The target is a bacterial thioredoxin domain-containing protein.

Target sequence: MHLSSKIKALTIFLLAFSLFNLGCQKEVEADPAAPDFSLSDLSGNMASLGQHRGSVVLLDFWATWCPPCRMSIPEMVKLHEKFGEKGLVIFGISMDDPQMVTDEQLRIFKEKVGIKYSVLRASRQVLQDYFGNEQISIPTMFIIDRDGKIRDKLVGFRPGALEKSVSEIL

Starting minibinder sequence: SEEEIEEKLRKVLRYMNNMMMYLLFGKDVEDEEKKKALKGTDKDDEDQFEEMQKLLSDPKVRKLAIKYLKERYKMAQ

In silico complex, binder last:
Amino acid sequence: MHLSSKIKALTIFLLAFSLFNLGCQKEVEADPAAPDFSLSDLSGNMASLGQHRGSVVLLDFWATWCPPCRMSIPEMVKLHEKFGEKGLVIFGISMDDPQMVTDEQLRIFKEKVGIKYSVLRASRQVLQDYFGNEQISIPTMFIIDRDGKIRDKLVGFRPGALEKSVSEIL
Amino acid sequence: SEEEIEEKLRKVLRYMNNMMMYLLFGKDVEDEEKKKALKGTDKDDEDQFEEMQKLLSDPKVRKLAIKYLKERYKMAQ
Repeated sequence: MHLSSKIKALTIFLLAFSLFNLGCQKEVEADPAAPDFSLSDLSGNMASLGQHRGSVVLLDFWATWCPPCRMSIPEMVKLHEKFGEKGLVIFGISMDDPQMVTDEQLRIFKEKVGIKYSVLRASRQVLQDYFGNEQISIPTMFIIDRDGKIRDKLVGFRPGALEKSVSEIL
Repeated sequence: SEEEIEEKLRKVLRYMNNMMMYLLFGKDVEDEEKKKALKGTDKDDEDQFEEMQKLLSDPKVRKLAIKYLKERYKMAQ
């Protein structure tokens, strides 16, 4: 009788422990896979995310008309200089409309602001895959680990936050 | 006609962007060929501005241009 009561108490405890863990587990999700893309650079060459497995990839969704995007560029340039040979790849994904901002204009902009990393043209598909139906805010940076998982998302001009996030996963 | 208004809107936004590019970098570029490339057209600043004024005289184009610029402002953070 006392042993049966101890078994019942243990069973209730294990069930309660399992239910408690189920509730807590909902808040811990695996890092999602970054959607793949194939986007044109300013020379007409294609770049894809899948080609960069084994590197940490920083995506910057930006536009030339966006003042806080332009304010973020110096930190991006410093990250490229500091970590480019340590496995960091940066893609500036321009949301500029090619009918409003030509490739030549965007190349000159890139040169004048000191961007040394690749600038790619956004597609409708990449915007759908990364933002879905959300109201898009820029700049938005995605930090993608060496296995192609999104580890961080930074929205808006946030001085210093990019280096912290990138250095944690290099 | 909706297609015509969209095209007029694109031209207005293109000219505004050309002016922005020139204001941001034009004083730091002494090469006249690079200055023209920043403008994104062979047209003079005065010609672009005059054409932009003509396009904005259409109330439908002007209303959409203001809406578009407000959306850009909300997007930029």

Every structure and every effect on binding described here is computed, not measured in an experiment.

## Round 1

Problem: The binder's Phe25, in helix 1, rests against target Phe109, Lys112 and Val113. Would glutamine in place of Phe25 tighten or loosen the predicted grip?

Solution: Loosen it, greatly. No reliable bound arrangement emerges, probably because a polar amide cannot replace an aromatic ring on this largely nonpolar patch. The starting design remains the parent sequence.

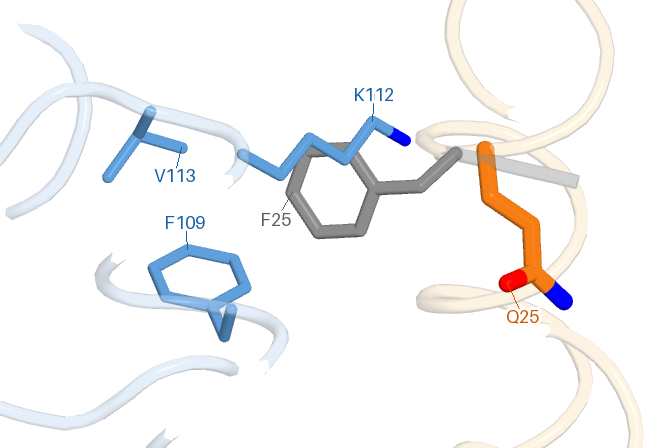
Glutamine in place of Phe25 beside target Phe109, Lys112 and Val113, with the old side chain gray, the new one orange and target residues blue. These views use one predicted model apiece and draw its polar contacts as dashes; a bond that most other predictions lack is treated as absent in the text.

## Round 2

Problem: Binder Arg10, in helix 1, hydrogen-bonds to target Gln99. Is predicted binding gained or reduced with serine in place of Arg10?

Solution: Neither; it is about unchanged, and the parent sequence stays. Serine makes no lasting contact, and binder Arg14 loses its bond to the target's Gln99 backbone, while binder Met21 picks up target Val101. The Arg10 hydrogen bond seems dispensable.

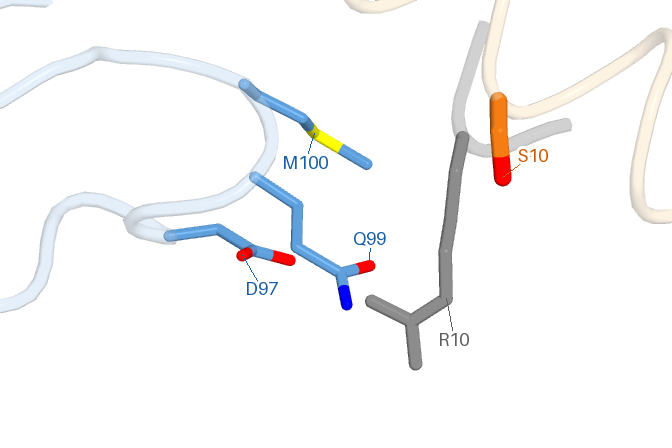
Serine in place of Arg10, with target Asp97, Gln99 and Met100.

## Round 3

Problem: Binder Val29 grazes target Lys112, Leu38 touches target Ile108 and bonds through its backbone to Gln105, and Arg72 lies against target Trp65. Would you keep or drop a variant with aspartate in place of Val29, asparagine in place of Leu38 and tryptophan in place of Arg72?

Solution: Drop it; predicted binding suffers badly, and no convincing complex forms. Lost nonpolar packing at position 38 or crowding at 72 could be responsible, but the mutations are not tested separately.

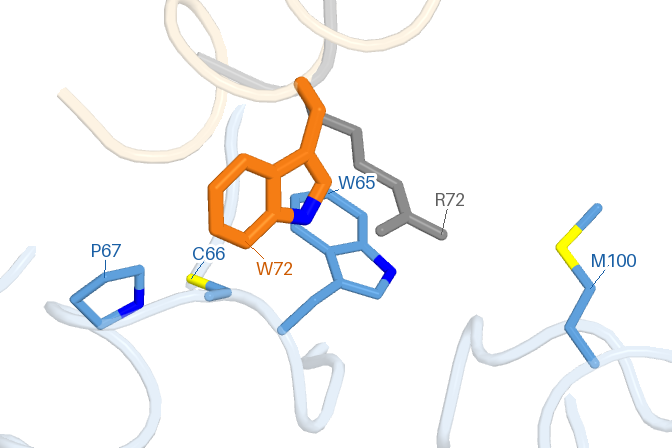
Tryptophan in place of Arg72, with target Trp65, Cys66, Pro67 and Met100.

## Round 4

Problem: Binder Lys74, in helix 4, has no stable partner on the target. A quick check on arginine in place of Lys74: gain, loss or wash?

Solution: A predicted gain, and this variant becomes the parent sequence. Arg74 lies against target Gln135 and hydrogen-bonds to the backbone of target Ile136. Its longer reach and multiple hydrogen-bond donors probably secure a loop that lysine does not hold.

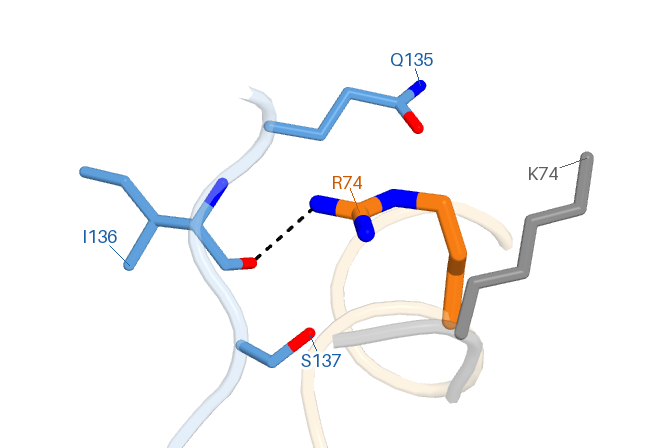
Arginine in place of Lys74, with target Gln135, Ile136 and Ser137.

## Round 5

Problem: Binder Arg10 bonds to target Gln99, Met21 touches target Thr64 and Phe109, and Lys34, in helix 2, touches target Ile108 and forms a salt bridge with Glu111. With isoleucine in place of Arg10, leucine in place of Met21 and glutamate in place of Lys34, does the variant bind less well than the parent sequence?

Solution: No, it is predicted to bind better, and all three mutations carry forward. Ile10 meets target Gln99, and Leu21 meets target Gln105 and Phe109. Glu34 still touches target Ile108 and pairs with Lys112, despite sitting near the like-charged Glu111. Snugger packing or the new salt bridge may contribute.

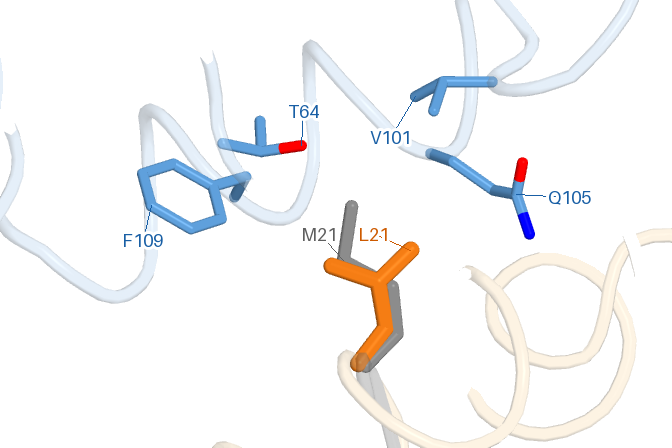
Leucine in place of Met21, with target Thr64, Val101, Gln105 and Phe109.

## Round 6

Problem: Binder Glu34 pairs with target Lys112, Arg74 holds target Gln135 and Ile136, and Ala76 touches target Pro68. Tell me whether affinity is gained or lost with lysine in place of Glu34, aspartate in place of Arg74 and aspartate in place of Ala76.

Solution: Much predicted affinity is lost, so the parent sequence stays. The binder docks differently, with Asp74 against target Arg124 and neither Lys34 nor Asp76 engaged. Two acidic side chains may suit the tail's original site poorly, though position 34 could also matter.

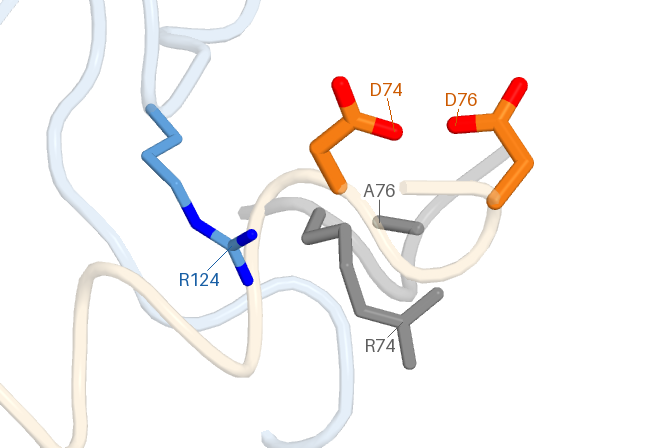
Aspartates in place of Arg74 and Ala76, with target Arg124.

## Round 7

Problem: Binder Glu34 pairs with target Lys112, Arg74 bonds to target Ile136, and loop residue Thr41 has no regular contact. Would aspartate in place of Glu34, leucine in place of Thr41 and lysine in place of Arg74 tighten or loosen the modelled grip?

Solution: Loosen it, so none is kept. Asp34 pairs with target Arg107 but lies near the acidic Glu104 and Glu111. Leu41 stays unengaged, Lys74 only brushes target Gln135, and binder Ala37 adds a backbone bond to target Gln105. Undoing round 4 probably explains part of the loss.

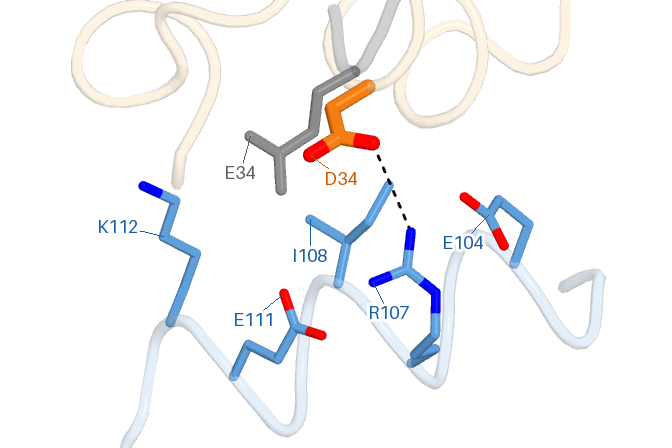
Aspartate in place of Glu34, with target Glu104, Arg107, Ile108, Glu111 and Lys112.

## Round 8

Problem: Binder Arg14 engages target Gln99 and Met100, Phe25 covers the target's Phe109 patch, and Leu38 meets target Gln105 and Ile108. Is predicted binding gained or reduced with histidine in place of Arg14, aspartate in place of Phe25 and lysine in place of Leu38?

Solution: Reduced sharply, with no dependable docking, and the variant is discarded. Given round 1, a charge at position 25 might be enough to explain this.

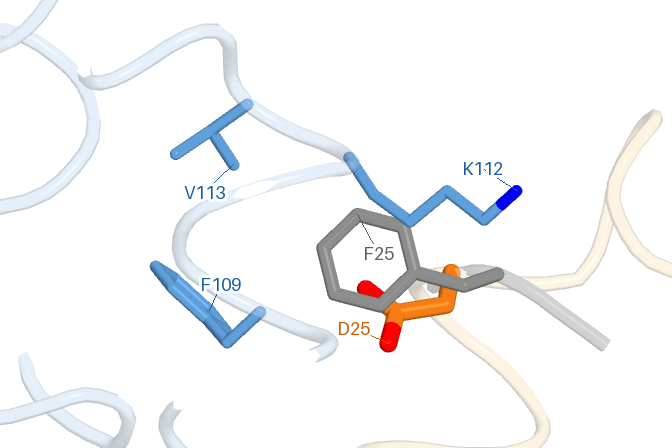
Aspartate in place of Phe25, with target Phe109, Lys112 and Val113.

## Round 9

Problem: Binder Met20, in helix 1, lies on target Thr64 and Trp65, Arg14 engages target Gln99 and Met100, and Glu34 meets target Ile108 and Lys112. Would you keep or drop asparagine in place of Arg14, tyrosine in place of Met20 and asparagine in place of Glu34?

Solution: Drop them; computed binding suffers severely, and the binder's placement becomes uncertain. Tyrosine may be too bulky for the site of a flexible methionine, or the asparagines too short to reach their partners.

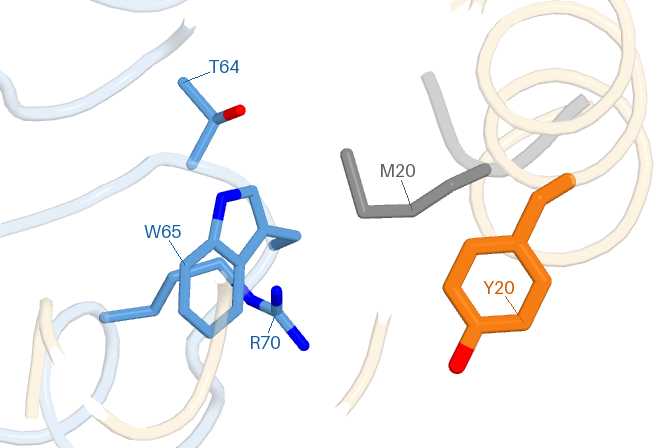
Tyrosine in place of Met20, with target Thr64, Trp65 and Arg70.

## Round 10

Problem: Binder Asp28 skims target Lys112, Ala37 touches target Glu104, and Ala76 touches target Pro68. Consider proline in place of Asp28, arginine in place of Ala37 and glycine in place of Ala76: gain, loss or wash?

Solution: A large predicted loss, leaving no well-defined complex, so the parent sequence stands. Proline could distort the end of helix 1, arginine could crowd a small site, and glycine could slacken the tail.

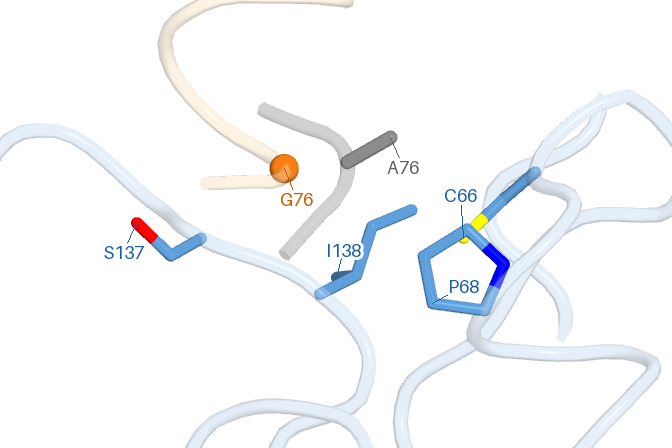
Glycine in place of Ala76, with target Cys66, Pro68, Ser137 and Ile138.

## Round 11

Problem: Binder Leu24, in helix 1, leans on target Arg70. With methionine in place of Leu24, does the variant bind less well than the parent sequence?

Solution: No, it is expected to bind about as well, and it is not adopted. The longer Met24 reaches target Phe109 as well as Arg70, but an extra contact need not bring a benefit.

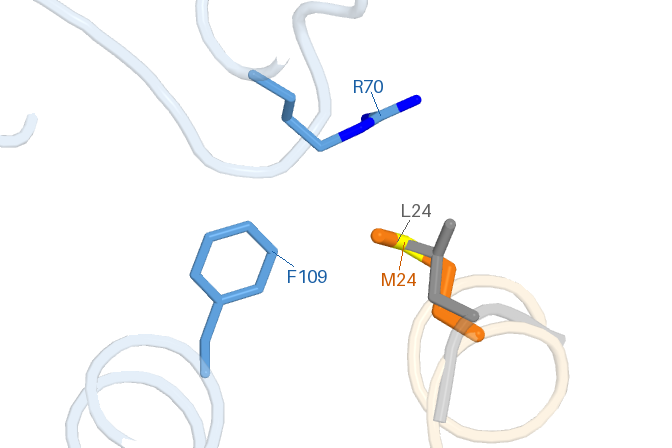
Methionine in place of Leu24, with target Arg70 and Phe109.

## Round 12

Problem: Binder Asn17, in helix 1, sits against target Val101. Tell me whether the variant with leucine in place of Asn17 gains or loses affinity.

Solution: It loses a great deal of predicted affinity and is set aside. With no trustworthy bound structure, contacts cannot say why. Leucine might seem a natural partner for valine, but this spot may need asparagine's smaller, polar amide.

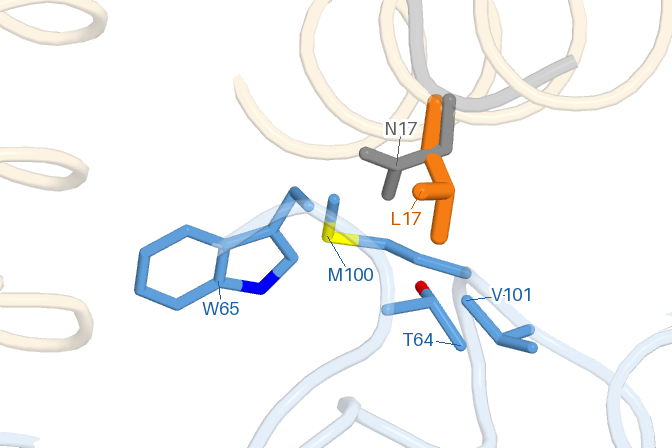
Leucine in place of Asn17, with target Thr64, Trp65, Met100 and Val101.

## Round 13

Problem: Binder Leu9 and Lys35 lack lasting contacts, while loop residue Val29 just reaches target Lys112. Would phenylalanine in place of Leu9, isoleucine in place of Val29 and leucine in place of Lys35 tighten or loosen the predicted grip?

Solution: Tighten it, and all three enter the parent sequence. Binder Phe9 and Ile10 now touch target Met100, Ile29 settles against target Lys112, and Leu35 remains unengaged. Larger nonpolar side chains plausibly extend the packing at both ends of helix 1, though no single mutation can be credited.

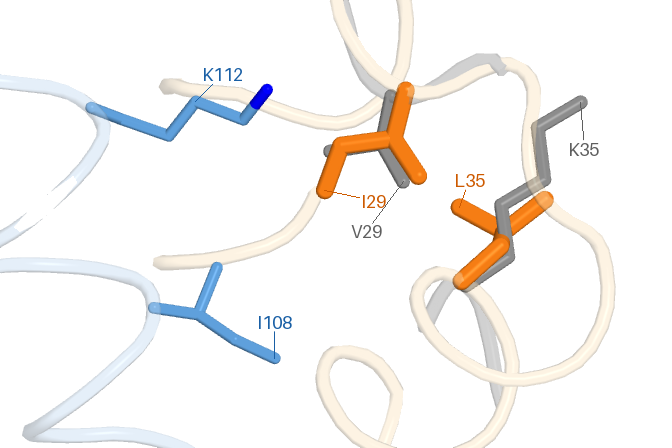
Isoleucine in place of Val29 and leucine in place of Lys35, with target Ile108 and Lys112.

## Round 14

Problem: Binder Leu13 touches target Met100, Arg72 touches target Trp65, and Met75 nestles among target Trp65, Met95, Ile136 and Ile138. Is modelled binding gained or reduced with glutamate in place of Leu13, methionine in place of Arg72 and phenylalanine in place of Met75?

Solution: Reduced heavily, with no credible docking, so the parent sequence is retained. A charge against target Met100 is probably costly, and a rigid ring may not fit at position 75.

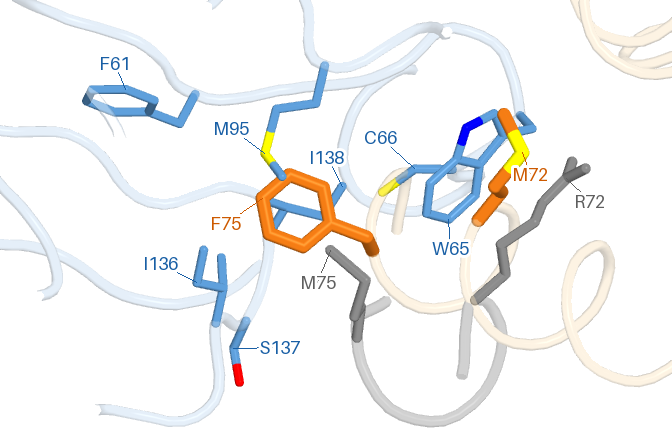
Phenylalanine in place of Met75 and methionine in place of Arg72, with target Trp65, Met95, Ile136 and Ile138.

## Round 15

Problem: Binder Gly40 grazes target Gln105, Tyr68 rests on target Met100, and Met75 sits beside target Trp65. Would you keep or drop histidine in place of Gly40, valine in place of Tyr68 and phenylalanine in place of Met75?

Solution: Drop them; predicted binding suffers greatly, and no clear binding mode remains. Phe75 is shared with round 14, which makes it suspect, but lost packing at position 68 or a strained loop at 40 could also contribute.

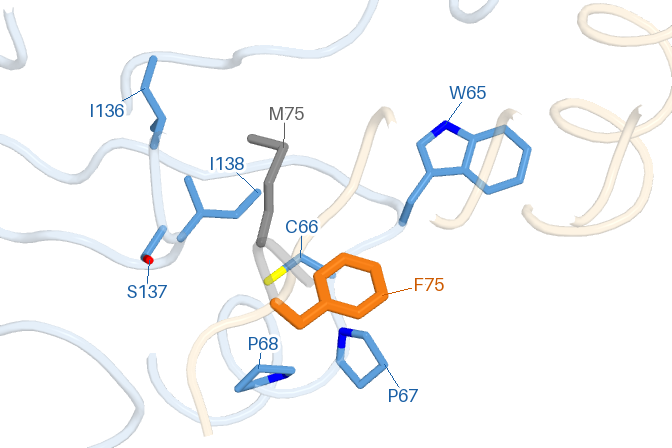
Phenylalanine in place of Met75, with target Trp65, Pro68, Ile136 and Ile138.

## Round 16

Problem: Binder Tyr73, in helix 4, makes no consistent target contact. Is lysine in place of Tyr73 a gain, a loss or a wash?

Solution: A predicted wash, and it is not carried forward. Lysine finds no partner either, which probably explains the indifference.

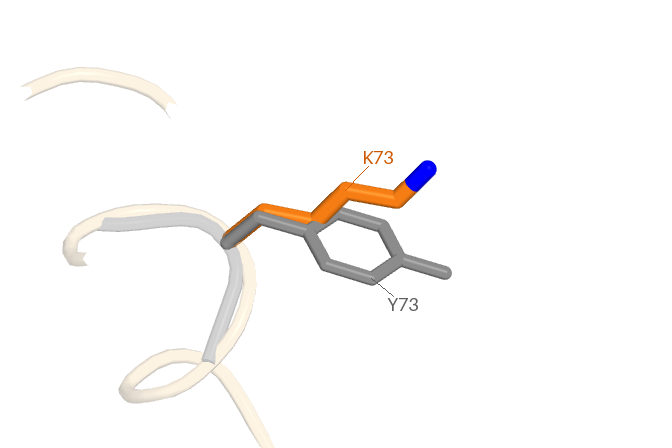
Lysine in place of Tyr73, with no target residue near enough to draw.

## Round 17

Problem: Binder Leu23, in helix 1, has no firm contact with the target. With asparagine in place of Leu23, does the variant bind less well than the parent sequence?

Solution: No, about as well in the prediction, and the parent sequence is unchanged. Asn23 also stays unengaged, so polarity seems tolerated here, unlike at nearby position 25.

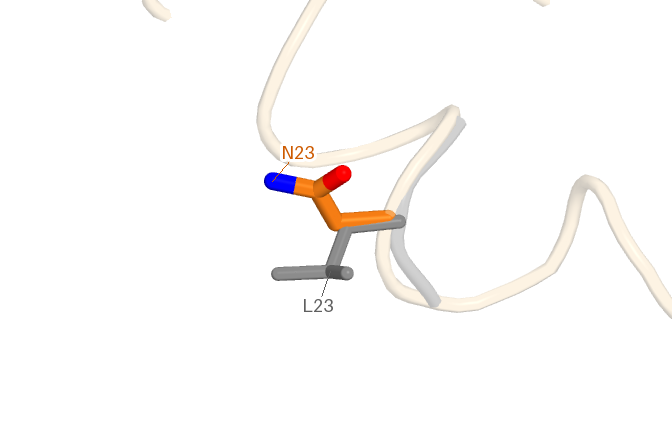
Asparagine in place of Leu23, with no target residue near enough to draw.

## Round 18

Problem: Binder Leu24 touches target Arg70, while Ile5 in helix 1 and Asp45 in helix 3 lack stable target partners. Tell me whether affinity is gained or lost with threonine in place of Ile5, methionine in place of Leu24 and isoleucine in place of Asp45.

Solution: Predicted affinity is gained, and all three are kept. Met24 adds target Phe109, while Thr5 and Ile45 stay unengaged. Binder Ile10 and Met75 lose their packing against target Met100 and Ile138, respectively. Since Met24 alone is neutral in round 11, the contacts do not explain the gain.

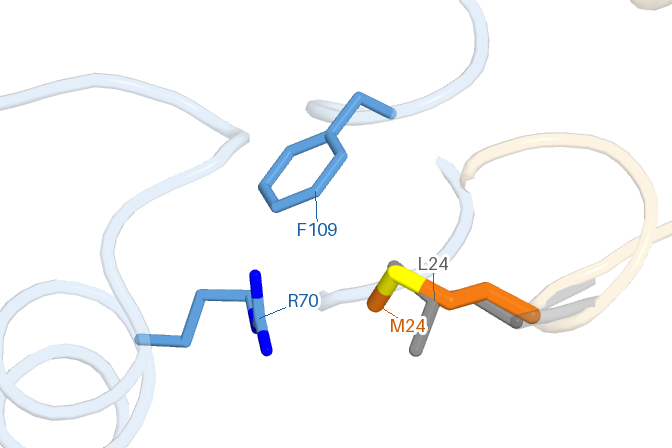
Methionine in place of Leu24, with target Arg70 and Phe109.

## What the predictions favor

The round 18 variant is the best overall, with a confidently modelled interface and far better predicted binding than the starting design.

Final sequence: SEEETEEKFIKVLRYMNNMMLYLMFGKDIEDEEELKALKGTDKDIEDQFEEMQKLLSDPKVRKLAIKYLKERYRMAQ

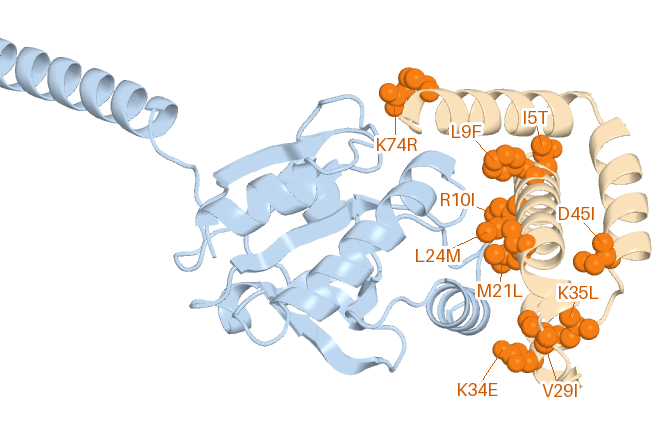
The final complex, with the target pale blue, the binder pale orange and side chains that differ from the start as orange spheres.

The predictions favor nonpolar cover for two target patches. Binder Leu21, Met24 and Phe25 meet target Phe109, with Ile29 and Leu38 on nearby target Lys112 and Ile108. Binder Phe9, Leu13, Arg14 and Tyr68 surround target Met100. Single mutations support an aromatic ring at binder position 25, asparagine over leucine at 17, and arginine over lysine at 74, where it bonds to the target backbone.

Around target Trp65, the favored designs keep flexible Met20, Arg72 and Met75, while the binder's tail sets a small Ala76 against target Pro68 and pairs its backbone with target Ile138. Binder positions 10, 23, 24 and 73 appear more forgiving.

The predictions argue against polar replacements for Phe25. Less certainly, because those mutations come in groups, they also disfavor aromatic rings at binder positions 20, 72 and 75, acids at 13, 74 and 76, and polar side chains at 38.